A tryptophan on a loop is the most distinctive residue of this site on the polymerase beta nucleotidyltransferase domain-containing protein from Cyanophyceae. Acidic side chains lie nearby, and a helix presents a phenylalanine, an isoleucine and an arginine. All structures and binding outcomes here are computed predictions, not laboratory measurements.

Target sequence: MNNFQQFQSNSAQKPITNFPHSQLATYRETAKTNLQKSQIQRAQRREKAWQLVEVATSLLKEKFRATKVMVFGSLLEQDRFNLWSDIDIAAWGISPEDTFQAIGEVRELDETIEINLVDVETCQSELLENILLKGKVM

Starting minibinder, 83 residues: DEEREALLERLRQLVQAAISMAPNADPDPVREFARHARAFLERLLRSGDAMLRHKAERALSFLEDIFRLYRRYQRARDDDDDD

Backbone model:
């Protein structure tokens, strides 16, 4: 008699059983449903993030007189914008006395997705080079 | 999960406080705030929770940008005092 069959159906390590196949199927369905929920949530968050970018761009250009706005970071990489990712925005031309207000107002646009405004006139040159190389002009 | 969300909320409030205070704050309060913020962030950087570590790394980098901007703002104020 082949112990492999009992091992598969009966043991605590795997072949536990006639232990309910319906319970194993339920676990697999729950895991599959949770993955689908996560994929939907990430897609919805990414879509919301792009809508926030549009709002932030208008705010920066119209109220704060930014001469150029770029998006950079994980939002530009479809597989890297997840449920905890920030929106990264760079701006040119905001006057020094308004820059903190601009940072604050952009960050207040949403309570759940953090928006990091970088003033390129004060940021590190390595970051600016990366923004110019990989960023998207808005 | 509830502890994670509380720490994330406290982190968010810390960053918002930095943004709100910096334009008008004297250097000593900013230094005290930075010391306080660094201690909290370093605690989160040692967390076993990868999300907390990531958020702390992002917040630290952002706060460094805030302090760099603050110093530039202070220089602009000093130059305007000569006028």
């Amino acid at each position: 008699m082949n112990n492999f069959q009992q091992f598969q159906s009966n043991s605590a390590q795997k072949p536990i059983t006639n232990f309910p196949h319906s319970q194993l199927a339920t676990y697999r369905e729950t895991a599959k449903t949770n993955l689908q929920k996560s994929q939907i949530q990430r897609a919805q968050r990414r879509e919301k993030a792009w809508q926030l970018v549009e709002v932030a761009t208008s705010l920066l250009k119209e109220k704060f007189r930014a001469t150029k706005v770029m998006v950079f970071g994980s939002l530009l990489e479809q597989d890297r914008f997840n449920l905890w990712s920030d929106i990264d925005i760079a701006a040119w031309g905001i006057s020094p006395e308004d820059t903190f207000q601009a940072i604050g107002e952009v960050r207040e646009l949403d309570e759940t997705i953090e928006i990091n405004l970088v003033d390129v006139e004060t940021c590190q040159s390595e970051l600016l080079e990366n923004i110019l190389l990989k960023g998207k002009v808005m | 999960d509830e502890e994670r969300e509380a720490l994330l909320e406290r982190l968010r409030q810390l960053v918002q406080a930095a943004i709100s205070m910096a334009p008008n704050a004297d250097p000593d309060p900013v230094r005290e705030f930075a010391r306080h913020a660094r201690a909290f962030l370093e605690r989160l950087l040692r967390s076993g929770d990868a999300m907390l570590r990531h958020k702390a790394e992002r917040a630290l980098s952002f706060l460094e940008d805030i302090f760099r901007l603050y110093r530039r703002y202070q220089r602009a104020r000093d130059d305007d005092d000569d006028d």

The binder meets the target mainly through helices 1 and 3. Each step mutates the working design, meaning the best design so far, and only improvements are carried forward.

Problem: Binder Val15, in helix 1, rests against target Arg107. What does V15Q do?

Solution: Computed binding goes down. Gln15 adds a hydrogen bond to Arg107, but binder Phe62 loses target Asn116. The new bond may not repay the cost of taking a polar group out of water.

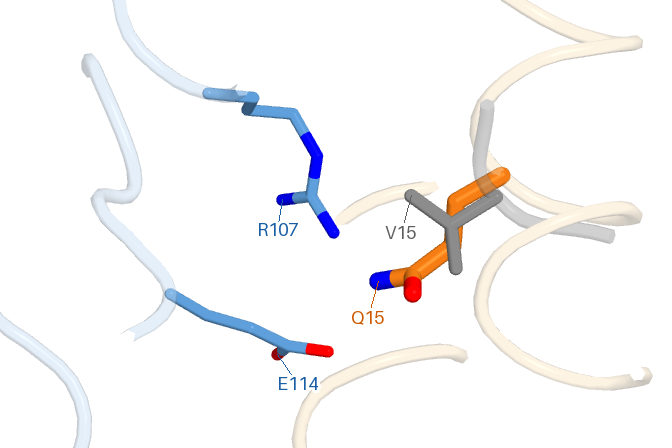
V15Q with target Arg107 and Glu114, showing the old side chain in gray, the new in orange and target residues in blue. These views use one predicted model apiece and draw its polar contacts as dashes; some don't hold up in repeat predictions, and the text doesn't count them.

Problem: Binder Ile19, in helix 1, touches target Ile103. Binder Lys55, in helix 3, lies against target Trp84, hydrogen bonds to its backbone and forms salt bridges with Asp86 and Glu114. How do I19A and K55E fare together?

Solution: The variant is predicted to bind far worse and has no reliable placement. Lost hydrophobic packing and repulsion between acids are both plausible causes.

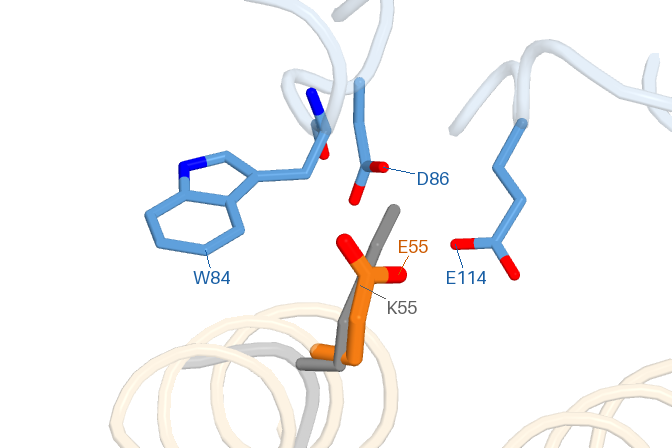
K55E laid onto the earlier pose, with target Trp84, Asp86 and Glu114.

Problem: K55R and R58K swap two basic residues in helix 3. Lys55 holds target Trp84, Asp86 and Glu114, while Arg58 pairs with target Asp86 and Asp88. What follows?

Solution: By the model, binding is less likely. Lys58 keeps both salt bridges, but Arg55 retains only the packing against Trp84, suggesting that shape matters as well as charge.

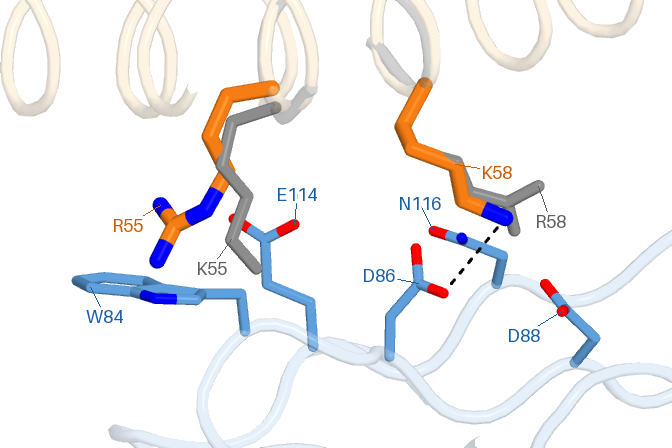
K55R and R58K with target Trp84, Asp86, Asp88, Glu114 and Asn116.

Problem: Binder His54, in helix 3, only grazes target Trp84. What comes of H54F?

Solution: Computed binding goes up, and H54F joins the working design. Phe54 settles against Trp84, probably because a larger, nonpolar ring suits the indole. Binder Lys55 loses its bridge to target Asp86 and sits near the target's positive Arg45.

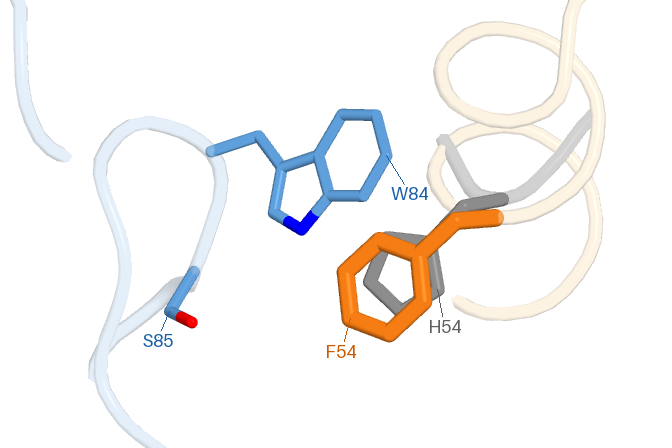
H54F with target Trp84 and Ser85.

Problem: The binder's terminal Asp1 has no lasting target contact, and its Tyr70, in helix 3, brushes target Phe100. What happens with D1S and Y70R?

Solution: The pair is predicted to bind much worse, with no dependable pose. A charge near Phe100 may be unwelcome, though this step cannot separate the mutations.

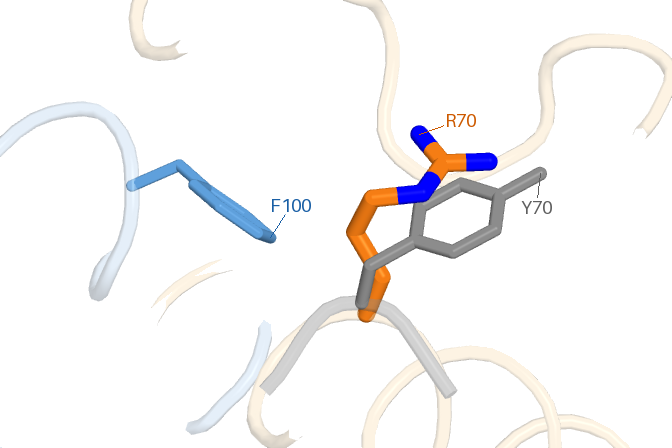
Y70R laid onto the earlier pose, with target Phe100.

Problem: In helix 3, binder Arg58 bridges to target Asp86 and Asp88, and binder Arg68 leans on target Thr122. How do R58K and R68T fare?

Solution: Computed binding goes down sharply. Lys58 keeps only Asp88 and Thr68 scarcely reaches Thr122, although binder Lys55 regains Asp86. Shorter reach at either position may be responsible.

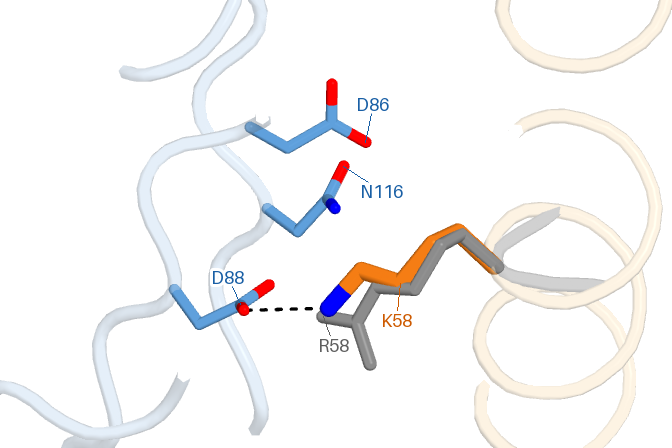
R58K with target Asp86, Asp88 and Asn116, the old binder laid onto the new pose.

Problem: Binder Phe54 lies against target Trp84, and binder Arg68 against target Thr122. What do F54L and R68Y do?

Solution: The model finds binding far less likely and cannot place the binder with confidence. Leucine may miss the aromatic contact, or a rigid tyrosine may fit poorly beside Thr122.

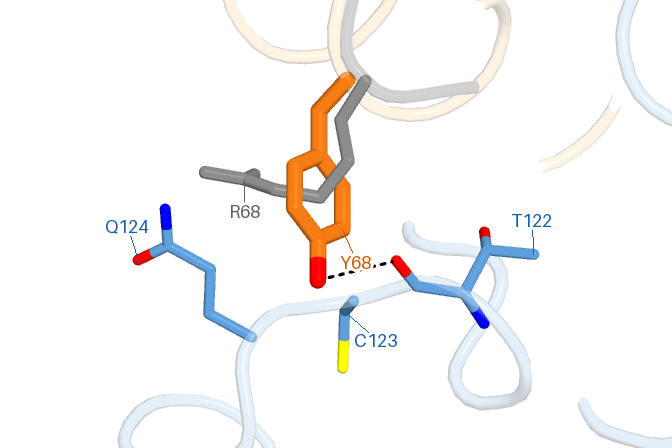
R68Y with target Thr122, Cys123 and Gln124.

Problem: Binder Gln16, in helix 1, lightly touches target Arg107 and Glu108. What is the effect of Q16E?

Solution: It is predicted to bind far worse. Glu16 holds no stable contact, so repulsion from Glu108 may outweigh any attraction to Arg107.

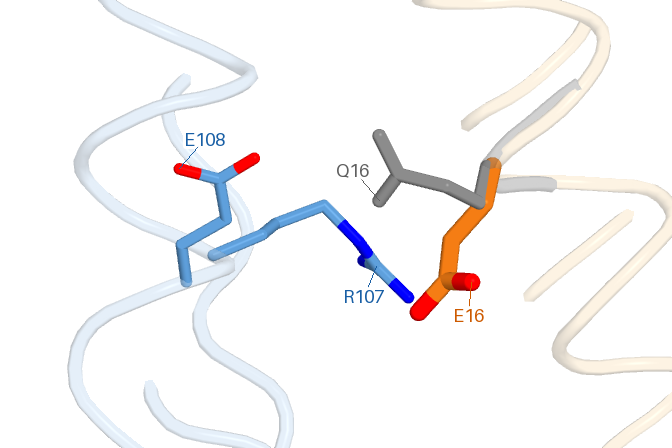
Q16E with target Arg107 and Glu108.

Problem: Binder Pro23, in the loop after helix 1, sits against target Phe100. What does P23A do?

Solution: Computed binding stays about level, and the working design keeps proline. Ala23 also touches Phe100, suggesting that either small nonpolar residue serves.

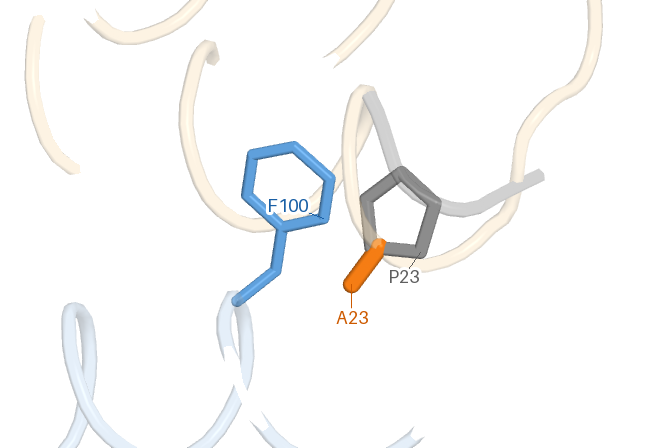
P23A with target Phe100.

Problem: Binder Arg58 pairs with target Asp86 and Asp88. Further along helix 3, Leu69 meets target Thr99 and Phe100. What follows from R58Q and L69Q?

Solution: Binding is much less likely by the model, and no trustworthy pose emerges. Glutamine removes a charge at one position and adds polarity at the other, and either could hurt.

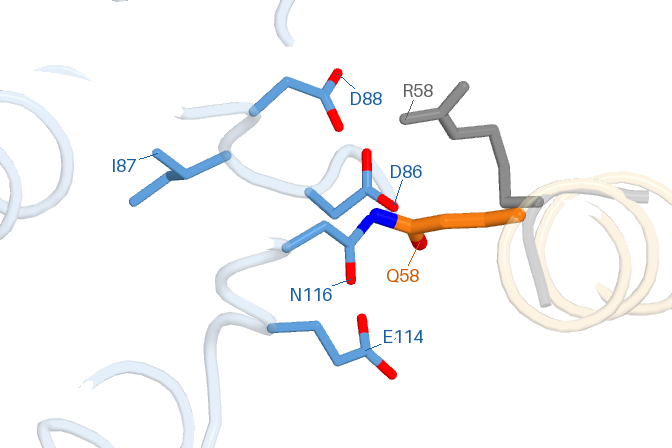
R58Q laid onto the earlier pose, with target Asp86, Ile87, Asp88, Glu114 and Asn116.

Problem: Binder Lys55 engages target Trp84 and Glu114 close to target Arg45, while binder Leu69 touches target Thr99 and Phe100. How do K55E and L69Q fare?

Solution: Computed binding goes down steeply, leaving the pose uncertain. Both variants with K55E fare badly, which fits repulsion from Glu114, but neither isolates it.

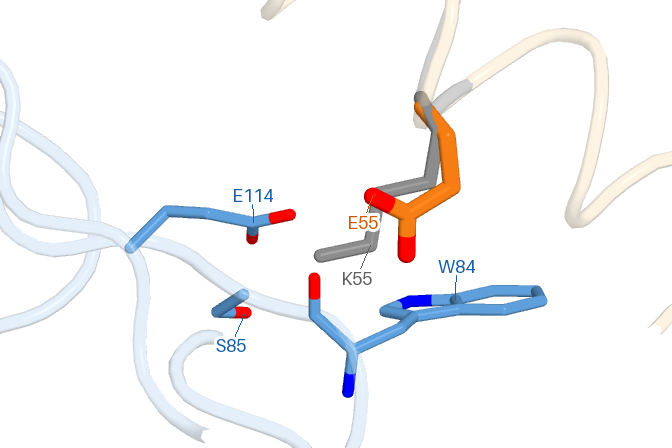
K55E laid onto the earlier pose, with target Trp84, Ser85 and Glu114.

Problem: Binder Val15 still rests on target Arg107. What does V15Q do now that the binder carries Phe54?

Solution: It is again predicted to bind worse. The hydrogen bond to Arg107 forms and binder Phe62 loses target Asn116, as before. A compact nonpolar side chain seems to suit this position better.

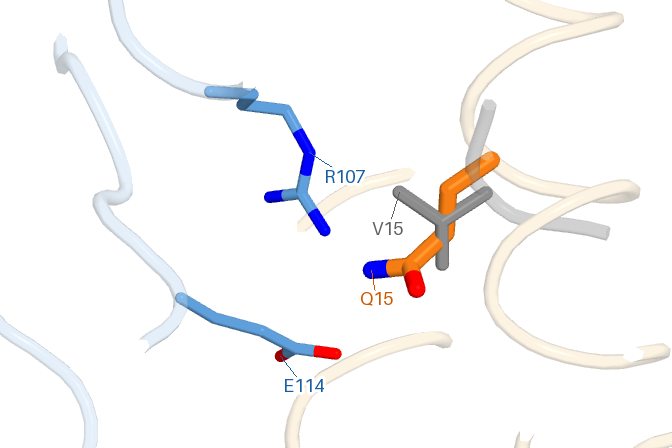
V15Q with target Arg107 and Glu114.

Problem: In helix 3, binder Met51 contacts target Trp84, and binder Leu69 contacts target Thr99 and Phe100. What comes of M51Y and L69R?

Solution: The variant is far less likely to bind, by the model, and finds no convincing placement. Tyrosine might crowd Trp84, or arginine might be too long and polar beside Phe100.

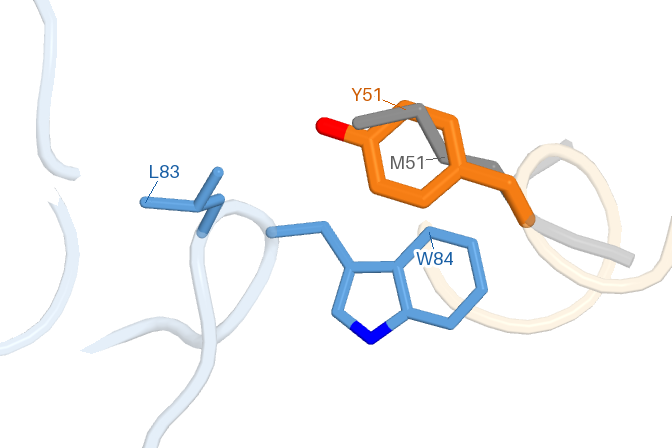
M51Y laid onto the earlier pose, with target Leu83 and Trp84.

Problem: Binder Arg12, in helix 1, has no regular target partner, while Arg72, in helix 3, rests on target Thr122. What do R12L and R72E do?

Solution: Computed binding goes down greatly, with no reliable pose to inspect. Removing two positive charges and adding a negative one may suit this acidic site poorly.

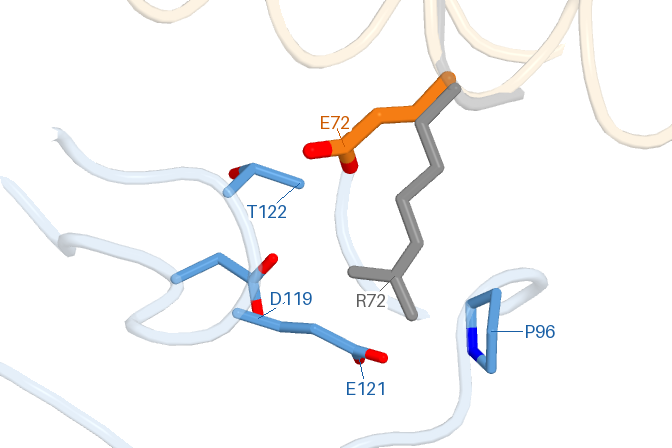
R72E laid onto the earlier pose, with target Pro96, Asp119, Glu121 and Thr122.

Problem: Binder Tyr70 makes only glancing contact with target Phe100. How does Y70R fare alone?

Solution: It is predicted to bind far worse, again without a settled pose, so Y70R suffices to explain the earlier loss with D1S. Its faint contact does not account for this; tyrosine may support the binder's own fold.

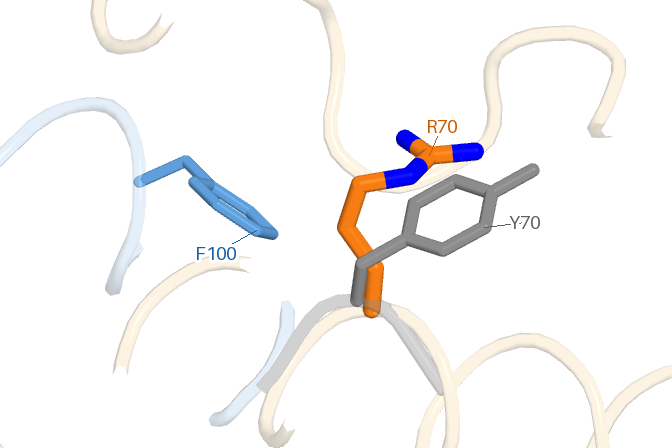
Y70R laid onto the earlier pose, with target Phe100.

Problem: Binder Leu69 lies against target Thr99 and Phe100. What is the effect of L69F?

Solution: The model makes binding far less likely and gives no firm placement. Phenylalanine is also hydrophobic, so its bulk or rigidity is the probable difficulty.

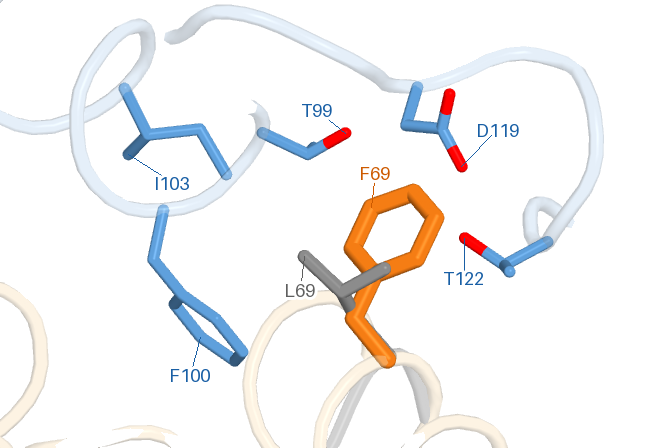
L69F laid onto the earlier pose, with target Thr99, Phe100, Ile103, Asp119 and Thr122.

Problem: Binder Phe62, midway along helix 3, touches target Arg107 and Asn116. What does F62W do?

Solution: Computed binding goes down. Trp62 keeps Asn116 and trades Arg107 for target Ile103. Binder Ile19, Ala22 and Lys55 lose their packing against target Ile103, Phe100 and Trp84, respectively, so the larger ring may displace its neighbours.

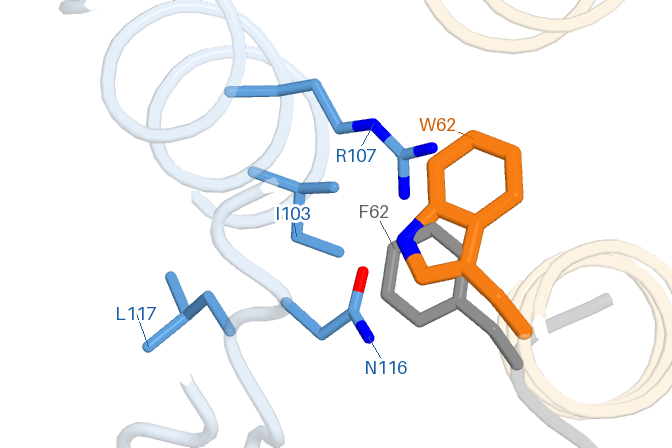
F62W with target Ile103, Arg107, Asn116 and Leu117.

Problem: Binder Asp1 has no persistent target contact, and binder Leu69 meets target Thr99 and Phe100. How do D1S and L69A fare?

Solution: The variant is predicted to bind better, and both mutations enter the working design. Ala69 keeps both contacts, Ser1 gains none, and binder Ile19 moves from target Ile103 to Gly104, Arg107 and Glu108. Relief of crowding at position 69 would fit the losses with glutamine, arginine and phenylalanine, but neither mutation is tested alone.

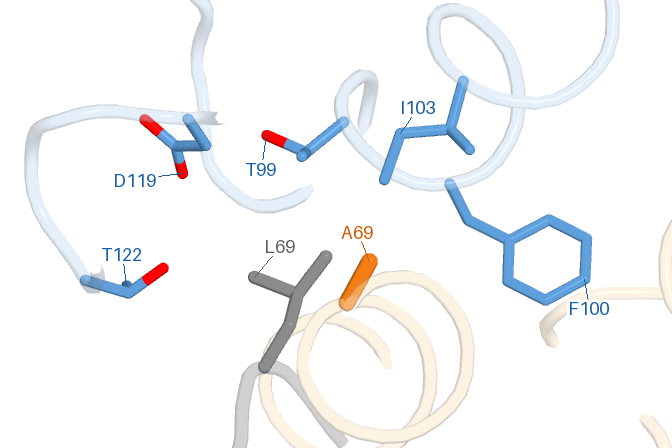
L69A with target Thr99, Phe100, Ile103, Asp119 and Thr122.

Problem: Binder Met51 rests against target Trp84. What follows from M51Q?

Solution: Computed binding goes up, and M51Q is kept. Gln51 still touches Trp84, while the pose shifts and binder Ile19 and Ala22 regain target Ile103 and Phe100, respectively. A polar side chain of similar length may suit this edge of the site, though the contacts do not settle the reason.

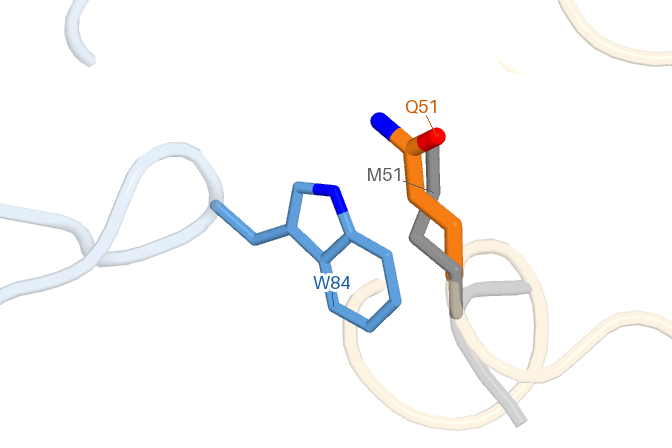
M51Q with target Trp84.

The best design overall carries D1S, M51Q, H54F and L69A. It is predicted to bind far better than the start, with a confidently modelled interface.

Final sequence: SEEREALLERLRQLVQAAISMAPNADPDPVREFARHARAFLERLLRSGDAQLRFKAERALSFLEDIFRAYRRYQRARDDDDDD

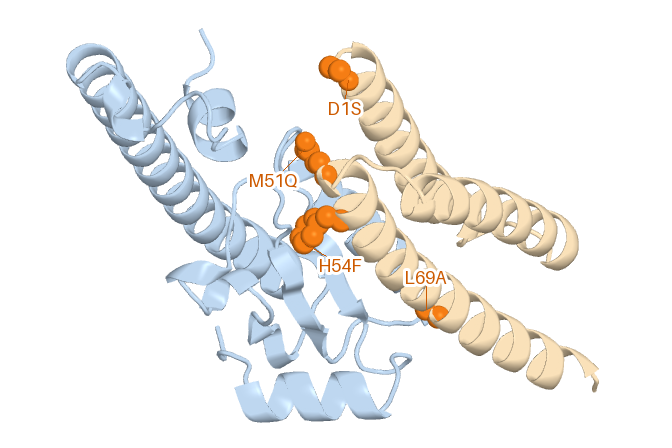
The whole final complex, with the target pale blue, the binder pale orange and side chains that differ from the start as orange spheres.

Around target Trp84, the predictions favor phenylalanine at binder position 54 and glutamine at 51. They favor positive side chains facing the nearby acids, with binder Lys55 reaching target Glu114 and the Trp84 backbone, and binder Arg58 pairing with target Asp86 and Asp88. The evidence for these two comes only from paired mutations.

Along the target helix bearing Phe100, Ile103 and Arg107, the favored binder surface is nonpolar and modest in size: Val15, Ile19, Ala22, proline or alanine at 23, Phe62, Ile66 and Ala69. Neutral Gln16 on the binder hydrogen bonds to target Glu108. Binder Arg68, Arg72 and Tyr73 gather around target Thr122, with Tyr73 also hydrogen bonding to target Asp119.

The predictions argue against larger rings at binder positions 62 and 69, glutamine at 15, glutamate at 16 and arginine at 70. With less certainty, they also discourage acids at 55 and 72, near the target's own negative charges.